Scientist: The target is a response regulator from Cytophagales, or possibly one domain of it. Where does our nanobody sit?

Colleague: Across two helices and a neighbouring strand. All the structures and binding outcomes here are predicted rather than measured.

Scientist: The target sequence is: METIVKKKVLYVDDEYPNRITFQITYRNDVDIILADSADEALEILKEEEGIEIVITDLRMPGKSGLDLIKEAREQFPDVRFCLLTGFEVTSEIKEALDSKILQQYFRKPFERSQILDFVNS

The starting nanobody is: QVQLAETGGGLVQPGGARTLSCAASESSLNIIGMGWYRQAPGKPRELVAEIDIFGTENYGDSLKGRFTISRDNAANTVNLQMNNLAPEDTALYYCNAPVQKRRYTTYYWGQGTQVTVSS

In silico complex, binder last:
Amino acid sequence: METIVKKKVLYVDDEYPNRITFQITYRNDVDIILADSADEALEILKEEEGIEIVITDLRMPGKSGLDLIKEAREQFPDVRFCLLTGFEVTSEIKEALDSKILQQYFRKPFERSQILDFVNS
Amino acid sequence: QVQLAETGGGLVQPGGARTLSCAASESSLNIIGMGWYRQAPGKPRELVAEIDIFGTENYGDSLKGRFTISRDNAANTVNLQMNNLAPEDTALYYCNAPVQKRRYTTYYWGQGTQVTVSS
Repeated sequence: METIVKKKVLYVDDEYPNRITFQITYRNDVDIILADSADEALEILKEEEGIEIVITDLRMPGKSGLDLIKEAREQFPDVRFCLLTGFEVTSEIKEALDSKILQQYFRKPFERSQILDFVNS
Repeated sequence: QVQLAETGGGLVQPGGARTLSCAASESSLNIIGMGWYRQAPGKPRELVAEIDIFGTENYGDSLKGRFTISRDNAANTVNLQMNNLAPEDTALYYCNAPVQKRRYTTYYWGQGTQVTVSS
């Protein structure tokens, strides 16, 4: 029996409680790396092999999650991107979905199954 | 650095019960859960039980209903209550603690405590 390798997910959120909650919630389902900013996330993508999925909060100081996705897609075309949003869904988010630079978004609060369905799709 | 101290191992009769306890040396680290694994001679190490800081419990497939994990008031100590023990439960039981570093989780392990179920 081969060991089934968990998908490697980069989770990006500037709020420590959110990062810890994500880790605890999903640590048995996926292999998780945490970043506290879009800049750190870009650094990790360059340093770490095998990241399949980036899940990022939209609103962060400095670069937004959407800024992160737009910058990253050119260098990392095989990575799937998911955006977590608060109360606003802008035309920019819808355009990113239509152009396929973004694969999924979820409004907060979201359920564990929504993330797992995306990861396993 | 987290050090884990297991207690409560020893010899027990079939059908008997035993409680294992694990204490973590520091409470200031980002310990996000604690749990127990076991390893019998010639077998791979397997999950017995784990509990996270939100109180969510997870058990190994073959152990449901006989074993219960709980966290005491200190949050740095977990207990494994083992009931209706059988010779198949004979193993070295290891405490485990996932600690969240900035980007990654680091897993710390105790030295293990032996539980032996006589036949």

Numbering runs sequentially along each chain, not by an antibody scheme. What touches what?

Colleague: The binder's CDR1 and CDR2 loops meet the helix carrying target Ile20 and Ile24. CDR3 reaches from there across target Leu34 to an acidic helix. Each variant is compared with the parent sequence, the best binder so far.

Scientist: Does binding survive valine in place of Glu50, arginine in place of Asn58 and glutamate in place of Arg103?

Colleague: No, predicted binding weakens sharply, with no reliable pose. Binder Glu50 loses the charge that pairs with target Arg27. Arg103 forms salt bridges with target Glu40, Glu43 and Glu47, which would probably repel glutamate.

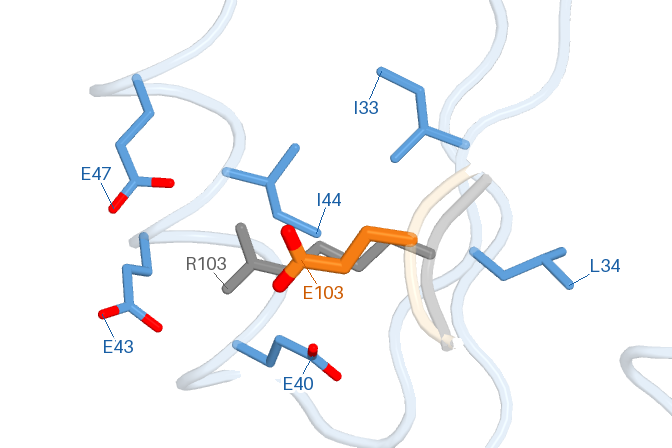
Glutamate (orange) in place of Arg103 (gray), overlaid on the parent pose near target Glu40, Glu43 and Glu47 (blue). Throughout, dashed lines are the polar contacts of just the one model drawn; the text follows the consensus of the predictions, so the two can differ.

Scientist: Would leucine in place of Gln100, glycine in place of Arg102 and arginine in place of Tyr104 bind weaker or stronger?

Colleague: Weaker, by prediction. Leucine gives up a hydrogen bond to target Gln23, and glycine drops salt bridges to Asp36 and Glu40. Those losses may outweigh arginine's new bridges to target Asp31 and Glu48.

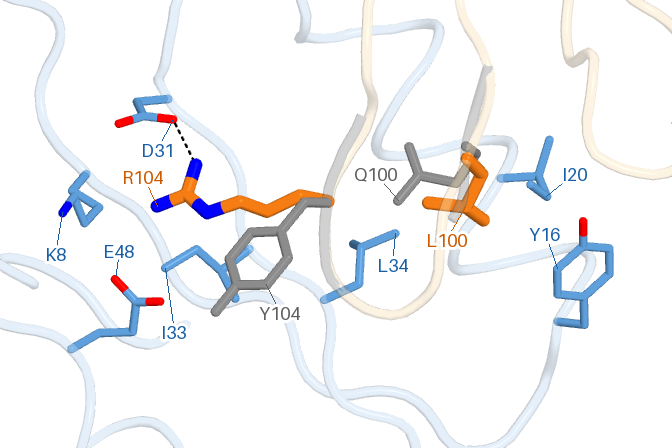
Arginine in place of Tyr104 and leucine in place of Gln100, with target Ile20, Asp31 and Glu48.

Scientist: Should threonine in place of Asn58, lysine in place of Arg103 and leucine in place of Tyr104 bind worse?

Colleague: Yes, far worse in the prediction, and the placement is uncertain. Lysine keeps the charge but may fit the target's glutamates less well, while leucine cannot make tyrosine's hydrogen bond to target Glu48.

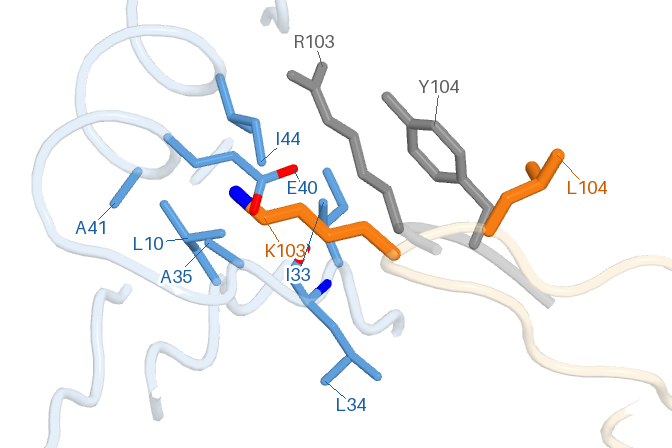
Lysine in place of Arg103 and leucine in place of Tyr104, overlaid on the parent pose near target Ile33 and Glu40.

Scientist: Do lysine in place of Arg102 and isoleucine in place of Thr105 give the target a stronger partner?

Colleague: Yes, a stronger predicted partner, so both carry forward. Lysine keeps the bridges to target Asp36 and Glu40, while isoleucine trades a hydrogen bond to Gln23 for packing. Binder Ile32 and Pro98 also gain contact with target Ile20 and Arg27, respectively, suggesting a snugger fit.

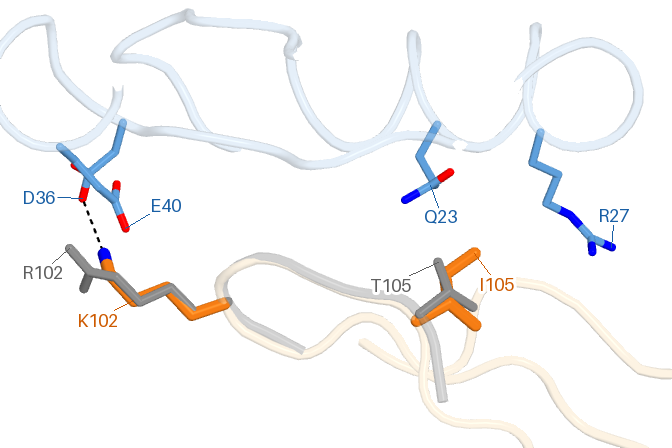
Lysine in place of Arg102 and isoleucine in place of Thr105, with target Gln23, Asp36 and Glu40.

Scientist: Say whether tryptophan in place of Ile53, arginine in place of Pro98 and phenylalanine in place of Tyr104 raise binding.

Colleague: They don't; computed binding falls steeply, with no settled pose. Tryptophan may crowd target Ile24, where isoleucine rests, and arginine could bring a positive charge against target Arg27.

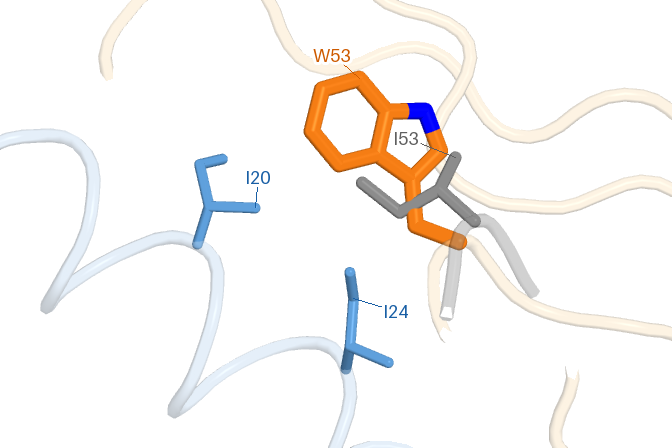
Tryptophan in place of Ile53, overlaid on the parent pose near target Ile20 and Ile24.

Scientist: Do threonine in place of Asn30, phenylalanine in place of Tyr104 and valine in place of Ile105 weaken binding?

Colleague: No, predicted binding is about the same, and the parent sequence stays. Threonine still hydrogen-bonds to target Tyr16, valine meets Gln23 and phenylalanine touches Ile33. The lost hydrogen bond to target Glu48 seems dispensable here.

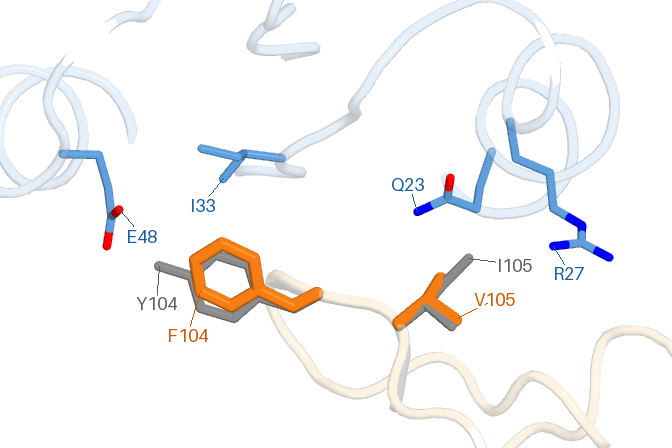
Phenylalanine in place of Tyr104 and valine in place of Ile105, with target Gln23, Ile33 and Glu48.

Scientist: Does binding survive aspartate in place of Ile32, leucine in place of Phe54 and lysine in place of Pro98?

Colleague: No, modelled binding drops greatly, leaving no trustworthy pose. Binder Ile32 and Phe54 both cover target Ile24, a greasy spot where burying aspartate is probably costly. Lysine may also repel target Arg27.

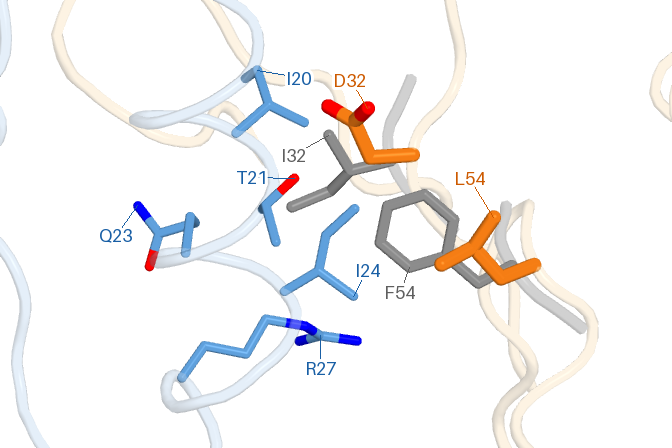
Aspartate in place of Ile32 and leucine in place of Phe54, overlaid on the parent pose near target Ile20, Thr21 and Ile24.

Scientist: Would isoleucine in place of Pro98, methionine in place of Arg103 and threonine in place of Tyr104 bind weaker or stronger?

Colleague: Much weaker, the prediction says, with no clear placement. Methionine cannot form arginine's bridges to the target's acidic helix, and threonine may cover target Ile33 less well than tyrosine.

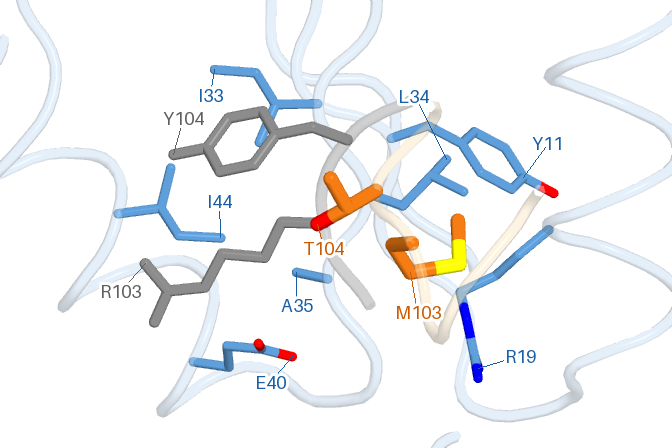
Methionine in place of Arg103 and threonine in place of Tyr104, overlaid on the parent pose near target Ile33, Glu40 and Ile44.

Scientist: Should arginine in place of Asn30, proline in place of Asp52 and valine in place of Tyr104 bind worse?

Colleague: Yes, it is expected to bind far worse. The original residues meet target Tyr16, Ile24 and Ile33, respectively. Proline might distort CDR2, but without a dependable pose the cause stays open.

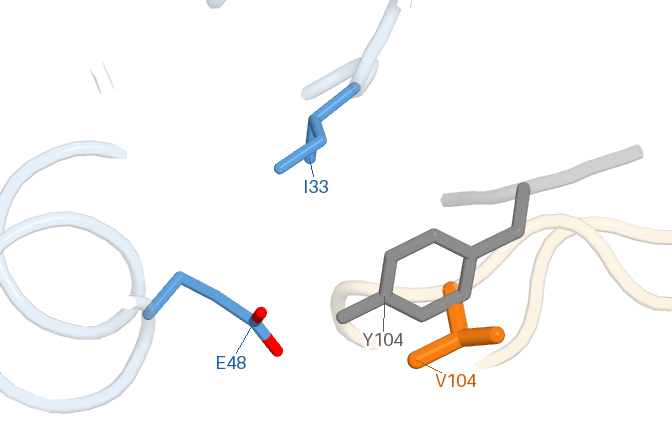
Valine in place of Tyr104, with target Ile33 and Glu48.

Scientist: Do arginine in place of Tyr104, alanine in place of Ile105 and glutamate in place of Tyr107 make a stronger partner?

Colleague: Yes, stronger as computed, and this becomes the parent sequence. Arginine still lies against target Ile33 and bridges to Asp31 and Glu48, despite nearby Lys8. Glutamate pairs with target Arg27, which tyrosine only grazes, and alanine retains contact with Gln23. Charge pairing plausibly helps, though binder Phe54 also shifts from target Thr21 and Ile24 to Pro17.

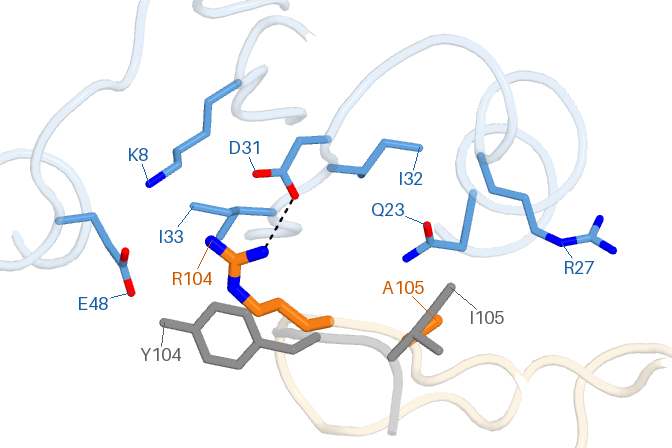
Arginine in place of Tyr104 and alanine in place of Ile105, with target Gln23, Asp31, Ile33 and Glu48.

Scientist: Say whether leucine in place of Gly33, alanine in place of Thr56 and leucine in place of Pro98 raise binding.

Colleague: They do in the prediction, and all three carry forward. Binder Leu33 reaches target Ile24 and Arg27, where glycine makes no lasting contact. Leu98 stays against that arginine, and position 56 remains off the interface. The added packing may outweigh losses such as binder Glu107's salt bridge.

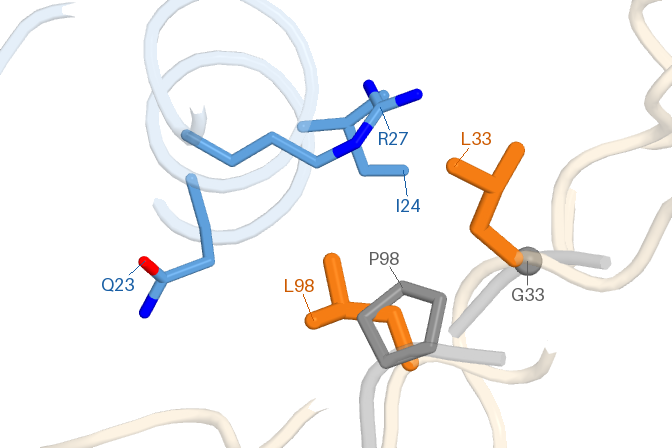
Leucines in place of Pro98 and Gly33, with target Gln23, Ile24 and Arg27.

Scientist: Do phenylalanine in place of Leu33 and isoleucines in place of Asp52 and Phe54 weaken binding?

Colleague: Yes, predicted binding falls sharply. Positions 33 and 52 keep their partners, but Ile54 loses the ring's contacts with target Pro17 and Ile20. Binder Gln100 also stops packing against that helix, suggesting a looser fit.

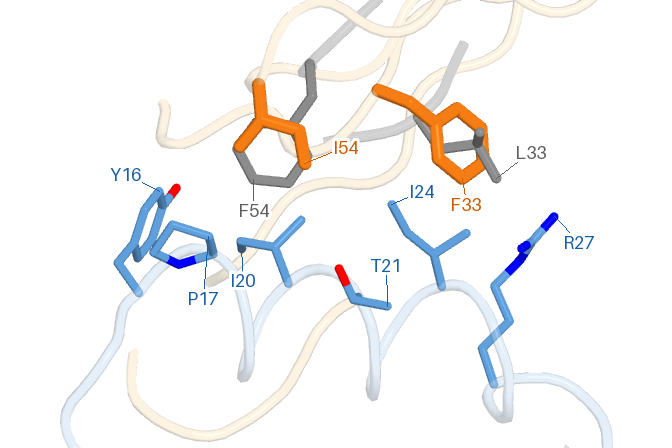
Phenylalanine in place of Leu33 and isoleucine in place of Phe54, with target Pro17, Ile20, Ile24 and Arg27.

Scientist: Does binding survive prolines in place of Asn30 and Arg104, with glycine in place of Leu33?

Colleague: No, it is modelled as far weaker. The prolines forfeit the hydrogen bond to target Tyr16 and the bridges to Asp31 and Glu48, while glycine only brushes Ile24. Each loss could contribute.

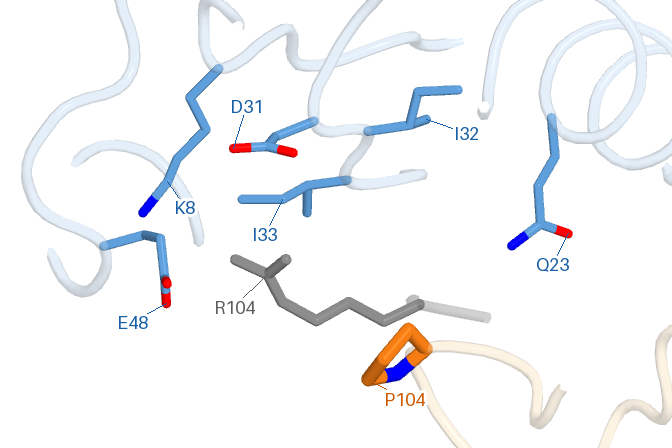
Proline in place of Arg104, with target Asp31, Ile33 and Glu48.

Scientist: Would glycine in place of Ile53, isoleucine in place of Phe54 and arginine in place of Gln100 bind weaker or stronger?

Colleague: Much weaker, by prediction. Neither new CDR2 residue holds on to the target. Arginine loses glutamine's hydrogen bond to target Gln23 and lands near Arg19, which probably repels it.

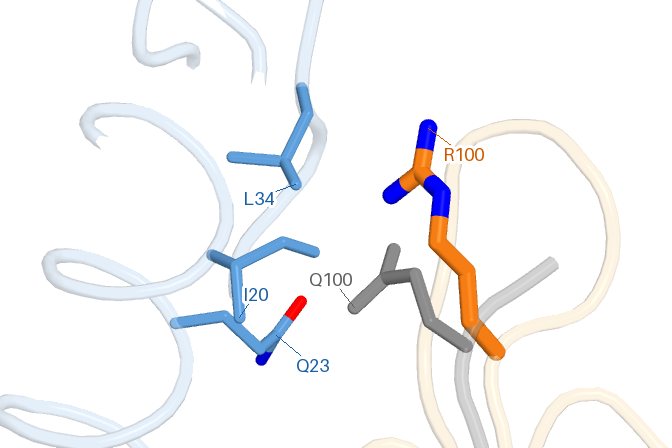
Arginine in place of Gln100, with target Ile20, Gln23 and Leu34.

Scientist: Should leucine in place of Ile32 and tryptophan in place of Phe54 bind worse?

Colleague: Yes, predicted binding is worse. Both keep their partners, and tryptophan adds target Thr21. But binder Leu33 and Asp52 lose target Ile24, so the new shapes may displace their neighbours.

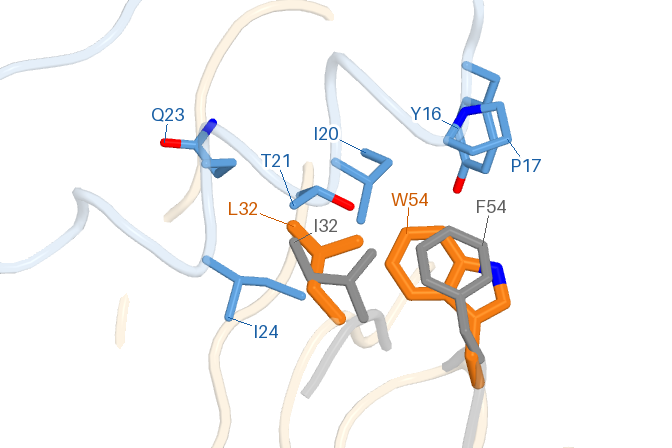
Leucine in place of Ile32 and tryptophan in place of Phe54, with target Pro17, Ile20, Thr21 and Ile24.

Scientist: Do tryptophan in place of Leu33, tyrosine in place of Gln100 and leucine in place of Arg104 make a stronger partner?

Colleague: No, a far weaker one as computed, with no convincing pose. The rings may crowd the target helix around Gln23 and Ile24, and leucine cannot bridge to target Asp31 or Glu48.

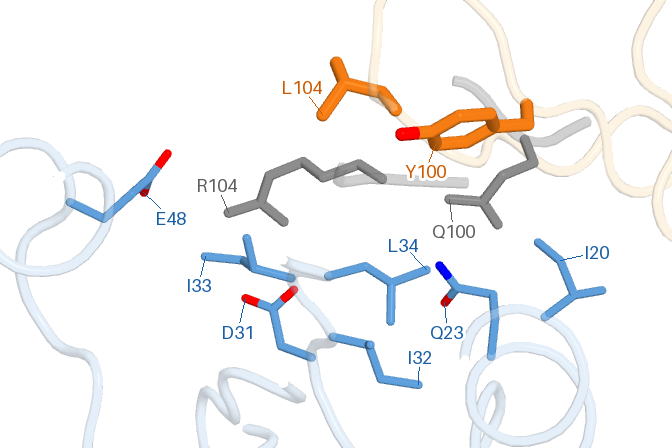
Leucine in place of Arg104 and tyrosine in place of Gln100, overlaid on the parent pose near target Gln23, Asp31 and Glu48.

Scientist: Which design is best overall?

Colleague: The one carrying Leu33, Ala56, Leu98, Lys102, Arg104, Ala105 and Glu107, predicted to bind far better than the start: QVQLAETGGGLVQPGGARTLSCAASESSLNIILMGWYRQAPGKPRELVAEIDIFGAENYGDSLKGRFTISRDNAANTVNLQMNNLAPEDTALYYCNALVQKKRRATEYWGQGTQVTVSS

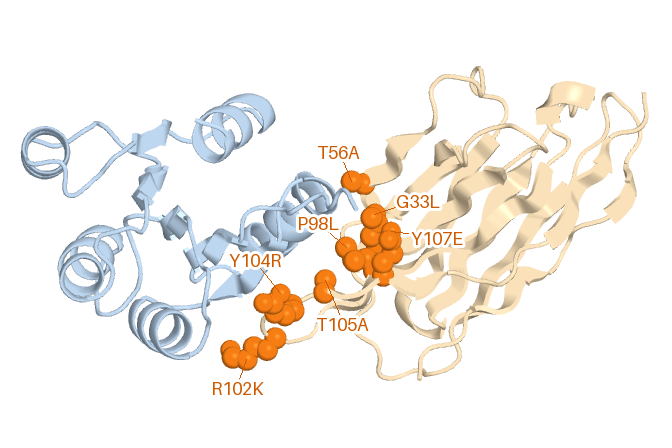
The final complex, with the target pale blue, the binder pale orange and side chains changed from the start as orange spheres.

Scientist: What does this target want from a binder?

Colleague: Mutations come in groups, so individual roles are inferred. Along the target helix from Tyr16 to Arg27, the predictions favor medium-sized hydrophobic side chains at binder positions 32, 33 and 98, phenylalanine at 54, and hydrogen bonding from Gln100 and from asparagine or threonine at 30. Position 105 accepts alanine, valine or isoleucine.

They also favor complementary charges: binder Glu50 facing target Arg27, Lys102 and Arg103 facing the acidic helix, and Arg104 reaching target Asp31 and Glu48. Binder Arg103 also makes a backbone hydrogen bond with target Leu34, and every variant replacing it fares far worse. The predictions argue against variants that put charge on the hydrophobic patch, positive residues near target Arg19 or Arg27, bulky rings at binder position 33, or new prolines at loop contacts.